User: The target is UPF0235 protein CRD36_13150 from Alphaproteobacteria.

Target sequence: MPLTPQEKGVRLAIRLTPKASKNGFGAVEQTADGGAQVKAYVTTVPEDGKANKSLIKLLSKALKIPASQISVASGQTNRNKQILFDGAPDELMRRLGHWIEDLTP

Starting nanobody, numbered sequentially along its chain: DVQLQESGGGSVQAGGSLTLSCTASGLISSSNVFGWYRQAPGKERELIATIVDPRSIYYKDSVQGRFIITRDNTGDNTKSTVTLQMNRLKPEDTAVYYCNTYNIRTGADTWGQGTRVTVSS

In silico complex, binder last:
Amino acid sequence: MPLTPQEKGVRLAIRLTPKASKNGFGAVEQTADGGAQVKAYVTTVPEDGKANKSLIKLLSKALKIPASQISVASGQTNRNKQILFDGAPDELMRRLGHWIEDLTP
Amino acid sequence: DVQLQESGGGSVQAGGSLTLSCTASGLISSSNVFGWYRQAPGKERELIATIVDPRSIYYKDSVQGRFIITRDNTGDNTKSTVTLQMNRLKPEDTAVYYCNTYNIRTGADTWGQGTRVTVSS
């Protein structure tokens, strides 16, 4: 599961590909450690946090969650990122869980 | 519908261990999130651990390294057992402990009745 509920929100595991041909999301993939992550694609360059800002914007649009409630919790300079959604964990788990199921082919 | 029954509470001296069990009956799936909460006298209920699957587990800092949450769904989709192994207990762990589950697909939310844990110095 790429989602982990926490005290003040939910953490989402992302593998980000910058400089892609288009913005979007791919399937959930398993990692070597047995975890899972959502593939994400942005057209922006990785420099100066631009790809991270584009990722937050893309997530905000897809999930209808204000960008101010979304942050990069870890992996600011790494393709493997942990994204924090601030808010009620049970409500966020339901919303993000439904969204992730829609990404499954 | 889901029903939760908690057990395993009791009194122990500081440094001791207890295992809490939460048996969920009804239709349980991979879409159910299980959590343990606790409420000490005069305090608000606090989340201490959650489990979705073995790779999606959360612990509050105050219990990290001492408490272990596990989930066992062996052989039957109508039952799950979630345990909380509590080690190196401290007087500040004294509280009523509650099991909770919610389903991320349906939004169903169920609470156990609570089981009391008392840790004396």

Nothing here comes from an assay; the structures and all effects on binding are a model's predictions.

What does p.Val52Tyr do in the binder's CDR2?

Reply: Val52 rests against the target's Met1 and Pro5. With tyrosine, predicted affinity is about the same, so the starting design stays. The ring touches Met1 but not Pro5. Elsewhere, contacts form with target Asp90 and Glu7, while a hydrogen bond to Met1 and packing on Gly35 disappear, so gains and losses may cancel.

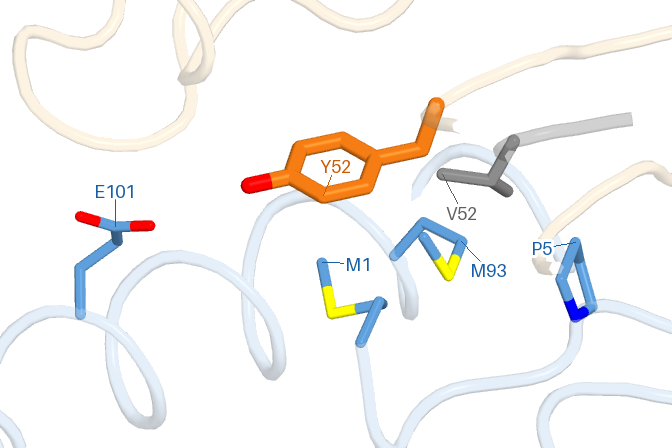
The p.Val52Tyr site, with the old side chain gray, the new one orange, and target Met1, Pro5, Met93 and Glu101 blue. Each close-up shows one of several predicted models, with close polar atoms joined by dashes; the discussion ignores those that don't recur across predictions.

User: What about p.Ser31Thr, p.Ser56Ala and p.Tyr102Met together?

Reply: Ser31 in CDR1 grazes target Glu101. Ser56 in CDR2 touches target Met1 and hydrogen-bonds to the Leu3 backbone, while Tyr102 in CDR3 lies against target Asp90 and Met93. Predicted affinity is lower, and no reliable binding pose emerges. Losing the serine hydroxyl or the aromatic ring could be responsible, but the effects cannot be separated.

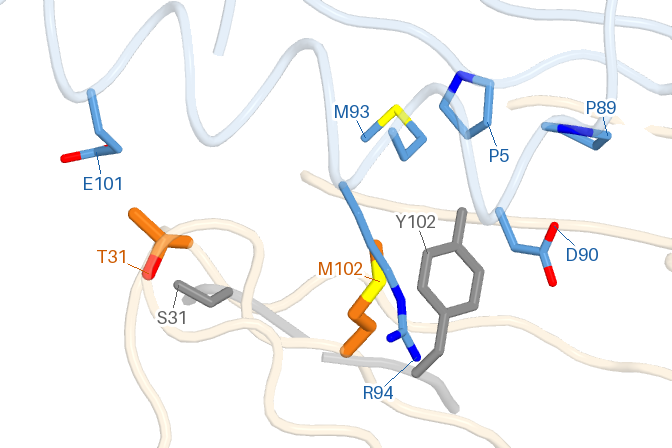
Mutations p.Tyr102Met and p.Ser31Thr, with target residues including Asp90, Met93 and Glu101.

User: How does the combination of p.Ile57Leu, p.Tyr58His and p.Tyr102Phe fare?

Reply: In CDR2, Ile57 only brushes target Thr4, and Tyr58 leans on target Gln6 and Glu7. Tyr102 meets the target's Asp90 and Met93. This variant has lower predicted affinity and cannot be placed with confidence. Both tyrosines lose their hydroxyls, which may matter, though no single mutation can be blamed.

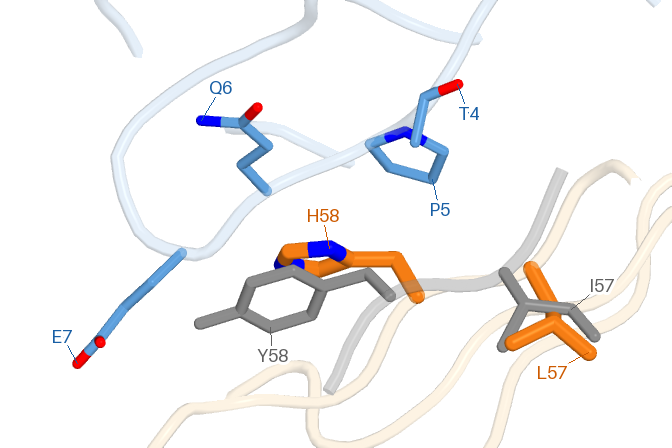
Mutations p.Tyr58His and p.Ile57Leu beside target Thr4, Pro5, Gln6 and Glu7.

User: And p.Val33Leu in CDR1?

Reply: Val33 scarcely reaches the target's Pro5 and Met93. Predicted affinity is much higher with leucine, making this the best design so far. Leu33 packs against Met93, probably because its extra carbon brings two hydrophobic side chains properly together. In the binder's framework, Tyr37 gains a hydrogen bond to target Asp90 and Leu47 settles against that same residue. Binder Tyr58 also gains a hydrogen bond to target Glu7, suggesting that the whole interface seats better.

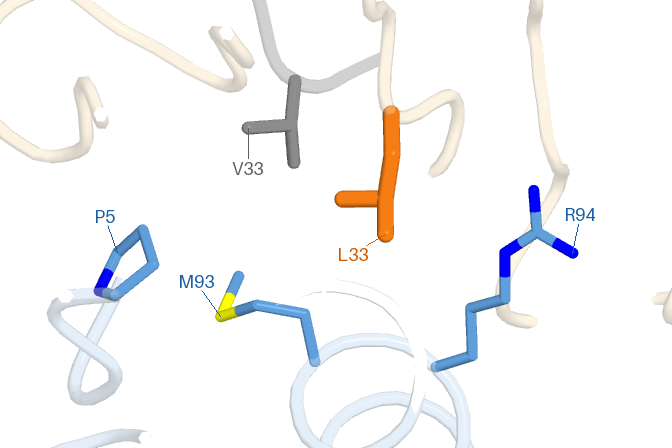
The p.Val33Leu site with target Pro5, Met93 and Arg94.

User: With Leu33 carried forward, what does p.Tyr102Phe do alone?

Reply: In this design, Tyr102 lies against target Arg94 and His98 and hydrogen-bonds to the histidine. The mutation lowers predicted affinity. Phenylalanine keeps the Arg94 contact but loses both interactions with His98, which suggests that the hydroxyl is useful beside this polar part of the helix.

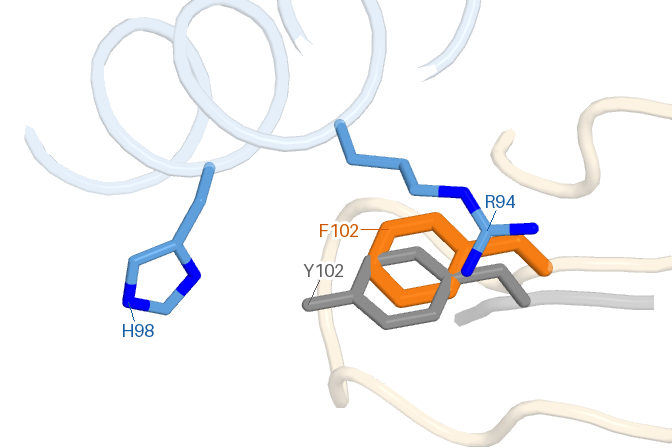
The p.Tyr102Phe site with target Arg94 and His98.

User: What happens with p.Thr106Ser in CDR3?

Reply: Thr106 makes only glancing contact with target His98. Predicted affinity is essentially unchanged, and threonine stays. Serine has no lasting contact with the target, so the missing methyl group probably contributes little.

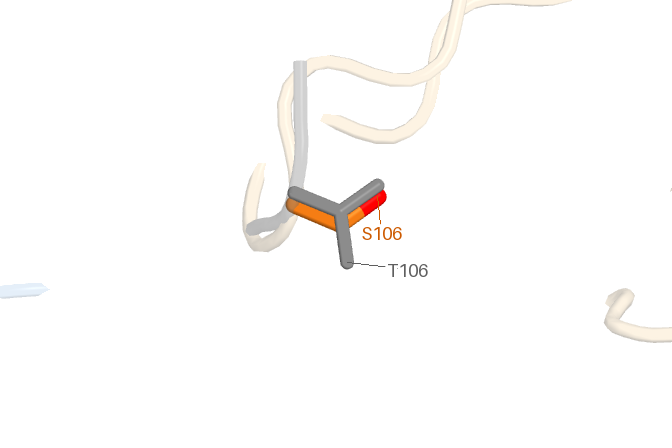
The p.Thr106Ser site, with no target residue near enough to draw.

User: What about p.Ser56Thr, p.Asn100Asp and p.Thr106Val?

Reply: Ser56 touches target Met1 and bonds to the Leu3 backbone. Asn100 in CDR3 hydrogen-bonds to target Arg94, and Thr106 skims target His98. Predicted affinity is far lower, with no dependable pose. Aspartate might seem a natural partner for arginine, but any attraction fails to rescue this combination. Crowding from threonine's added methyl at position 56 is one possible cause.

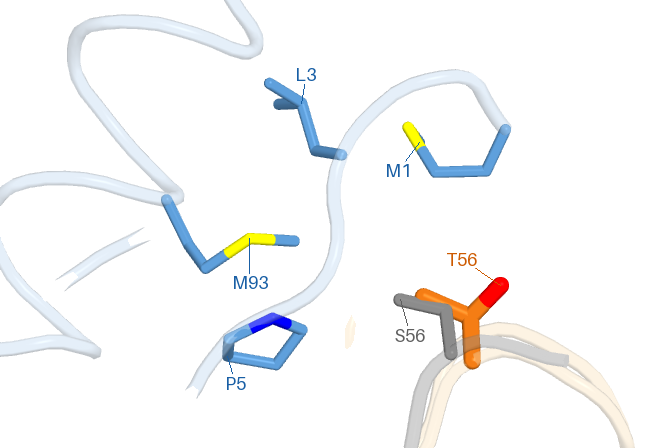
Mutation p.Ser56Thr, overlaid on the earlier design's pose, with target Met1, Leu3, Pro5 and Met93.

User: How do p.Asp53Asn, p.Ser56Asp and p.Tyr58Arg, all in CDR2, turn out?

Reply: Asp53 lightly touches target Met1, and Ser56 holds the target's Leu3 backbone. Tyr58 now spans target Pro5, Gln6, Glu7 and Pro89, with a hydrogen bond to Glu7. Together, the mutations give much lower predicted affinity and leave the binder's placement uncertain. Arginine may replace a flat ring poorly against prolines, and aspartate cannot donate a hydrogen bond as serine can, but neither effect is isolated.

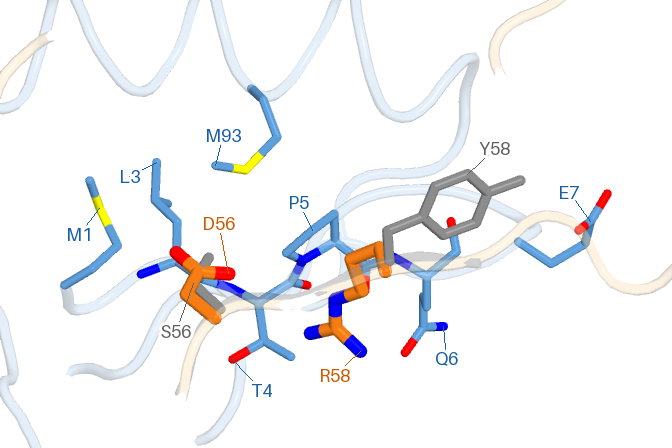
Mutations p.Tyr58Arg and p.Ser56Asp, overlaid on the earlier design's pose, with target residues including Met1, Leu3, Pro5 and Glu7.

User: What does p.Asn100Gln do?

Reply: Asn100 forms a hydrogen bond with target Arg94. Predicted affinity is far lower with glutamine, and no trustworthy pose is found. The amide group survives but sits one carbon farther out, so side-chain length appears to matter here.

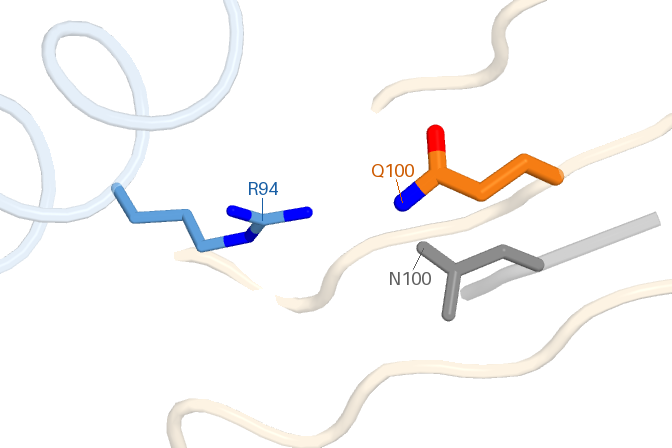
The p.Asn100Gln site with target Arg94.

User: And p.Asn100Glu?

Reply: This replaces the same partner of target Arg94. Again, predicted affinity is much lower, without a reliable pose. Glutamate could in principle form a salt bridge, but it shares glutamine's extra length. The two results suggest that opposite charge cannot make up for a poor fit.

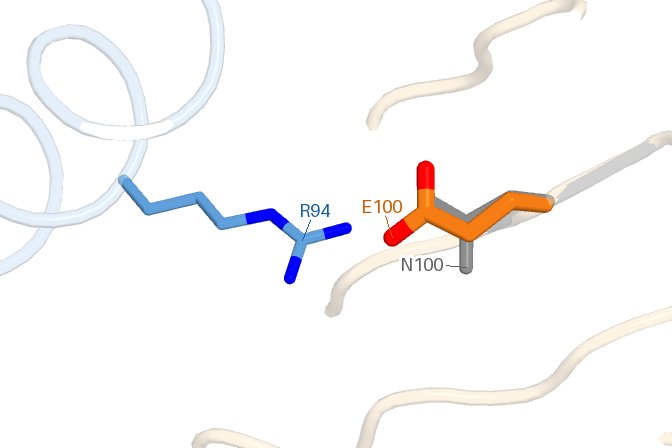
Mutation p.Asn100Glu, overlaid on the earlier design's pose, with target Arg94.

User: What is the effect of p.Tyr102Ser?

Reply: Tyr102 contacts target Arg94 and His98, hydrogen-bonding to the latter. Serine leaves predicted affinity far lower, and the complex cannot be modelled confidently. It has a hydroxyl, but presumably lacks the reach and packing surface that the ring provides.

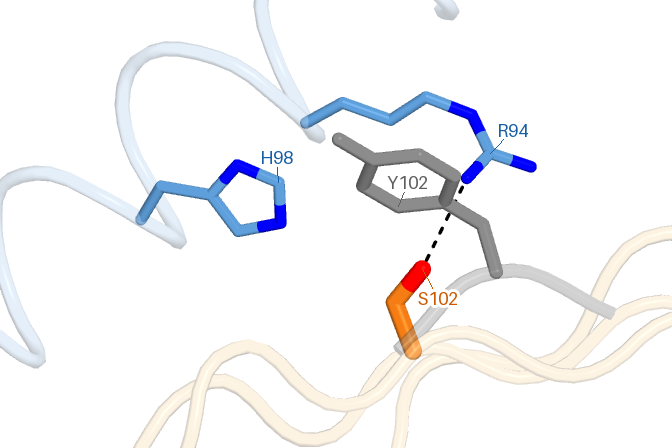
The p.Tyr102Ser site with target Arg94 and His98.

User: How about p.Tyr58Phe?

Reply: Tyr58 covers target Pro5, Gln6, Glu7 and Pro89 and hydrogen-bonds to Glu7. Predicted affinity holds roughly level, so the best design so far keeps tyrosine. Phenylalanine gives up the hydrogen bond while preserving the packing. Here the ring seems to do the work, whereas the same swap at binder position 102 carries a cost.

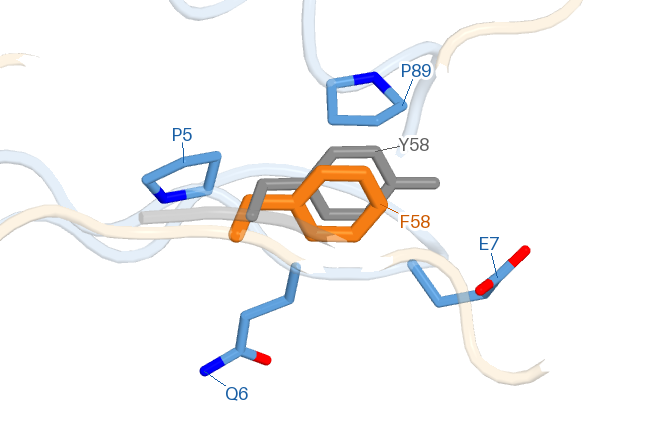
The p.Tyr58Phe site with target Pro5, Gln6, Glu7 and Pro89.

User: What comes of p.Tyr58Leu, p.Tyr59Leu and p.Tyr102Val?

Reply: Tyr58 sits on the target patch around Pro5 and Pro89, its CDR2 neighbour Tyr59 grazes target Glu7, and Tyr102 meets target Arg94 and His98. Predicted affinity is much lower, and no convincing arrangement emerges. The replacements are all hydrophobic but smaller and nonaromatic, so lost ring packing is a plausible cause, with each position's share unknown.

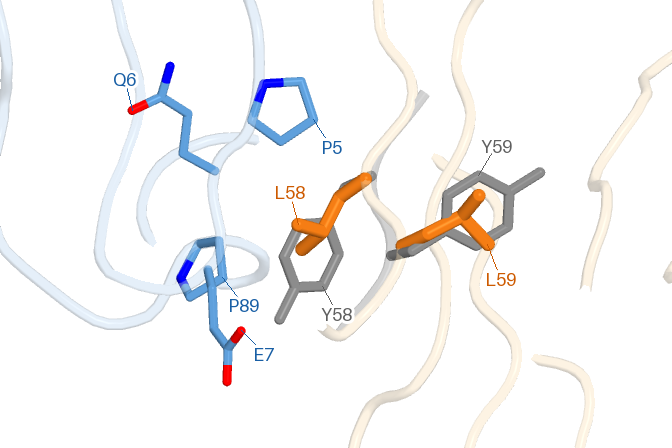
Mutations p.Tyr58Leu and p.Tyr59Leu beside target Pro5, Gln6, Glu7 and Pro89.

User: And p.Leu33Tyr, p.Tyr58Ile and p.Asn100His?

Reply: Leu33 rests on target Met93, Tyr58 covers the target's Pro5 patch, and Asn100 bonds to target Arg94. The result is far lower predicted affinity, with no pose firm enough to read contacts from. Bulkier rings at binder positions 33 and 100 might crowd the interface, while isoleucine removes the ring at 58. Any of these could contribute.

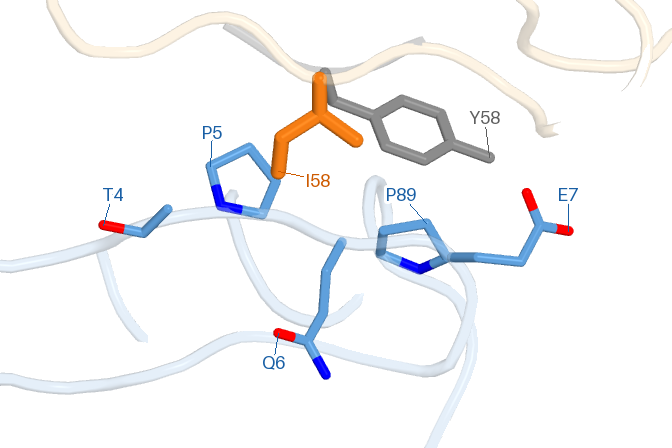
Mutation p.Tyr58Ile, overlaid on the earlier design's pose, with target Thr4, Pro5, Gln6, Glu7 and Pro89.

User: What about p.Tyr58Phe, p.Ile104Met and p.Thr106Pro?

Reply: Tyr58 occupies that same patch. In CDR3, Ile104 touches target Gly97 and Glu101 and bonds through its backbone to His98, which Thr106 only brushes. Predicted affinity is higher, and this becomes the best design so far. Phe58 keeps the packing without the Glu7 hydrogen bond, while Met104 and Pro106 repeat their predecessors' contacts. Binder Tyr37 gains a hydrogen bond to target Arg94, and binder Arg105 bonds to the target backbone at Glu101 and Thr104. A small loop adjustment may help, but this variant alone cannot assign the credit.

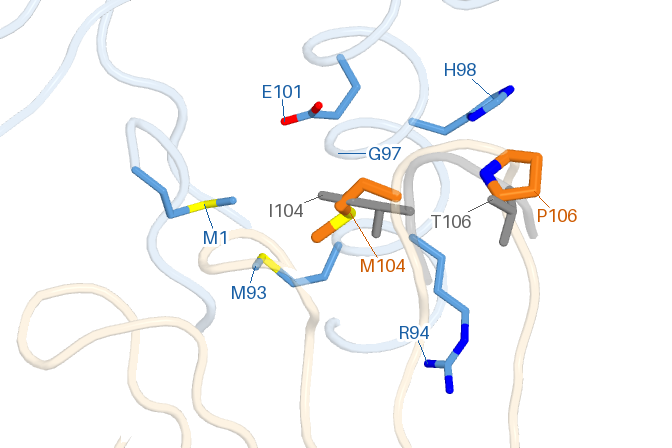
Mutations p.Ile104Met and p.Thr106Pro, with target residues including Met1, Gly97, His98 and Glu101.

User: With those three carried forward, what do p.Ser31Ala, p.Arg55Pro and p.Tyr102Leu do?

Reply: Ser31 just reaches target Glu101. Arg55 in CDR2 hydrogen-bonds to the target's Asp33 backbone and lies along Gly34 and Gly35, while Tyr102 now rests only on target Arg94. Predicted affinity is much lower, and the pose is unresolved. Proline cannot match arginine's reach and may distort CDR2, although losing the ring at 102 could also explain the result.

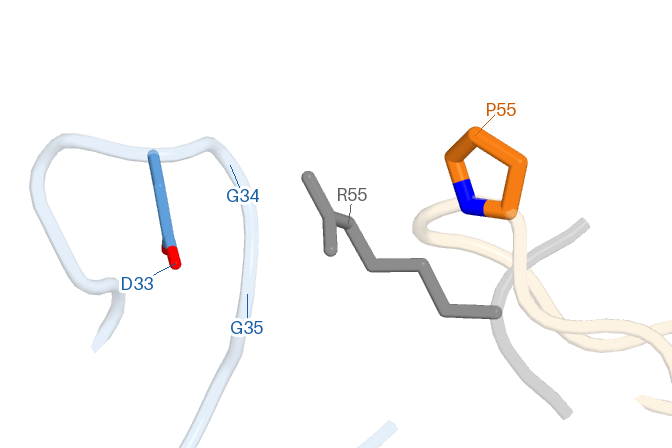
The p.Arg55Pro site with target Asp33, Gly34 and Gly35.

User: What happens with p.Pro106Thr, which restores the original residue?

Reply: Pro106 has only marginal contact with target His98. Threonine gives higher predicted affinity and joins the best design so far. It makes no steady target contact itself, so the benefit is probably indirect, perhaps from freeing the loop's backbone. Binder Met104 trades target Glu101 for Met1, and binder Arg105 forms a salt bridge with Glu101 in place of a bond to its backbone. The bond from binder Tyr37 to target Arg94 is lost.

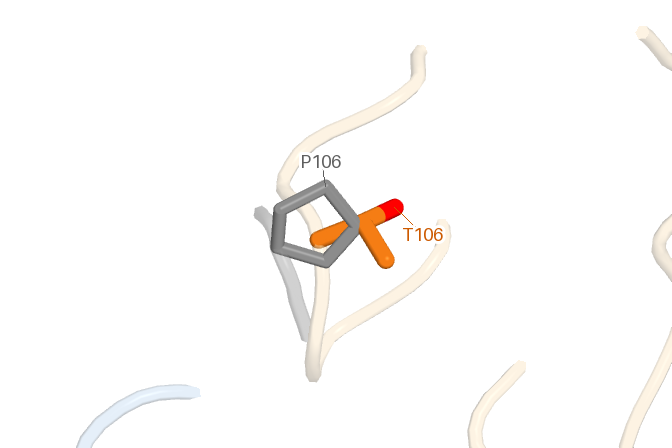
The p.Pro106Thr site, with no target residue near enough to draw.

User: And p.Phe58Thr?

Reply: Phe58 lies across target Pro5, Gln6, Glu7 and Pro89. With threonine, predicted affinity is far lower. It still touches Pro5 and Gln6 and adds a hydrogen bond to the Pro5 backbone, but no longer reaches Glu7 or Pro89. That bond apparently cannot replace the ring's broad coverage.

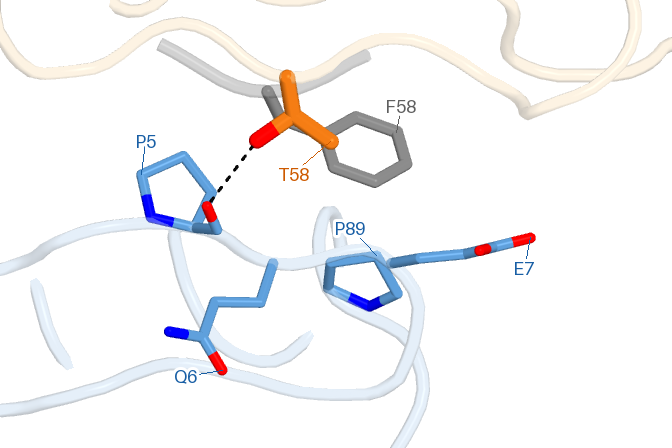
The p.Phe58Thr site with target Pro5, Gln6, Glu7 and Pro89.

User: Which design is best overall?

Reply: It carries p.Val33Leu, p.Tyr58Phe and p.Ile104Met, and its predicted affinity is much higher than the starting design's. Leu33 helps on its own. Met104 probably helps too, since it is the only difference from the neutral p.Tyr58Phe variant.

Final sequence: DVQLQESGGGSVQAGGSLTLSCTASGLISSSNLFGWYRQAPGKERELIATIVDPRSIFYKDSVQGRFIITRDNTGDNTKSTVTLQMNRLKPEDTAVYYCNTYNMRTGADTWGQGTRVTVSS

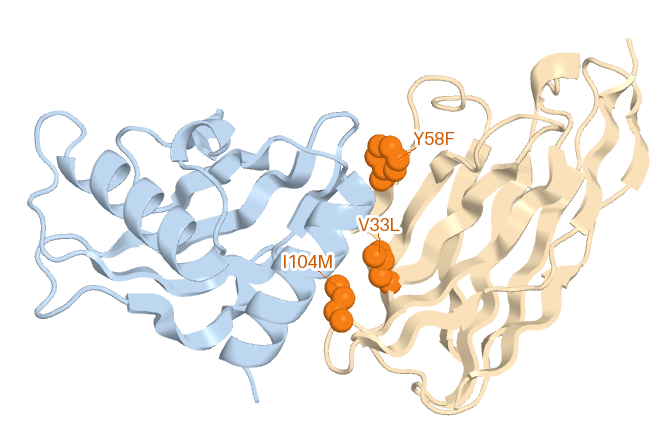
The whole final complex, with the target pale blue, the binder pale orange and side chains that differ from the start as orange spheres.

User: What does this target want from a binder?

Reply: The predictions favor leucine at binder position 33 against target Met93, and phenylalanine or tyrosine at 58 across target Pro5, Gln6, Glu7 and Pro89. Beside target Arg94, they favor asparagine's short amide at 100 and tyrosine at 102. Flexible methionine at 104 appears to suit target Met1 and Gly97, with threonine or serine at 106.

Around these, the modelled binder holds the target backbone through Asp53, Arg55 and Ser56, and meets target Asp90 through Tyr37 and Leu47. Its Lys60, Arg105 and Asp109 form salt bridges with target Glu7, Glu101 and Arg94, respectively. None of these supporting residues is varied alone.

The predictions argue against lengthening position 100 to glutamine or glutamate, shrinking 58 to threonine, removing the ring or hydroxyl at 102, and stiffening 106 with proline.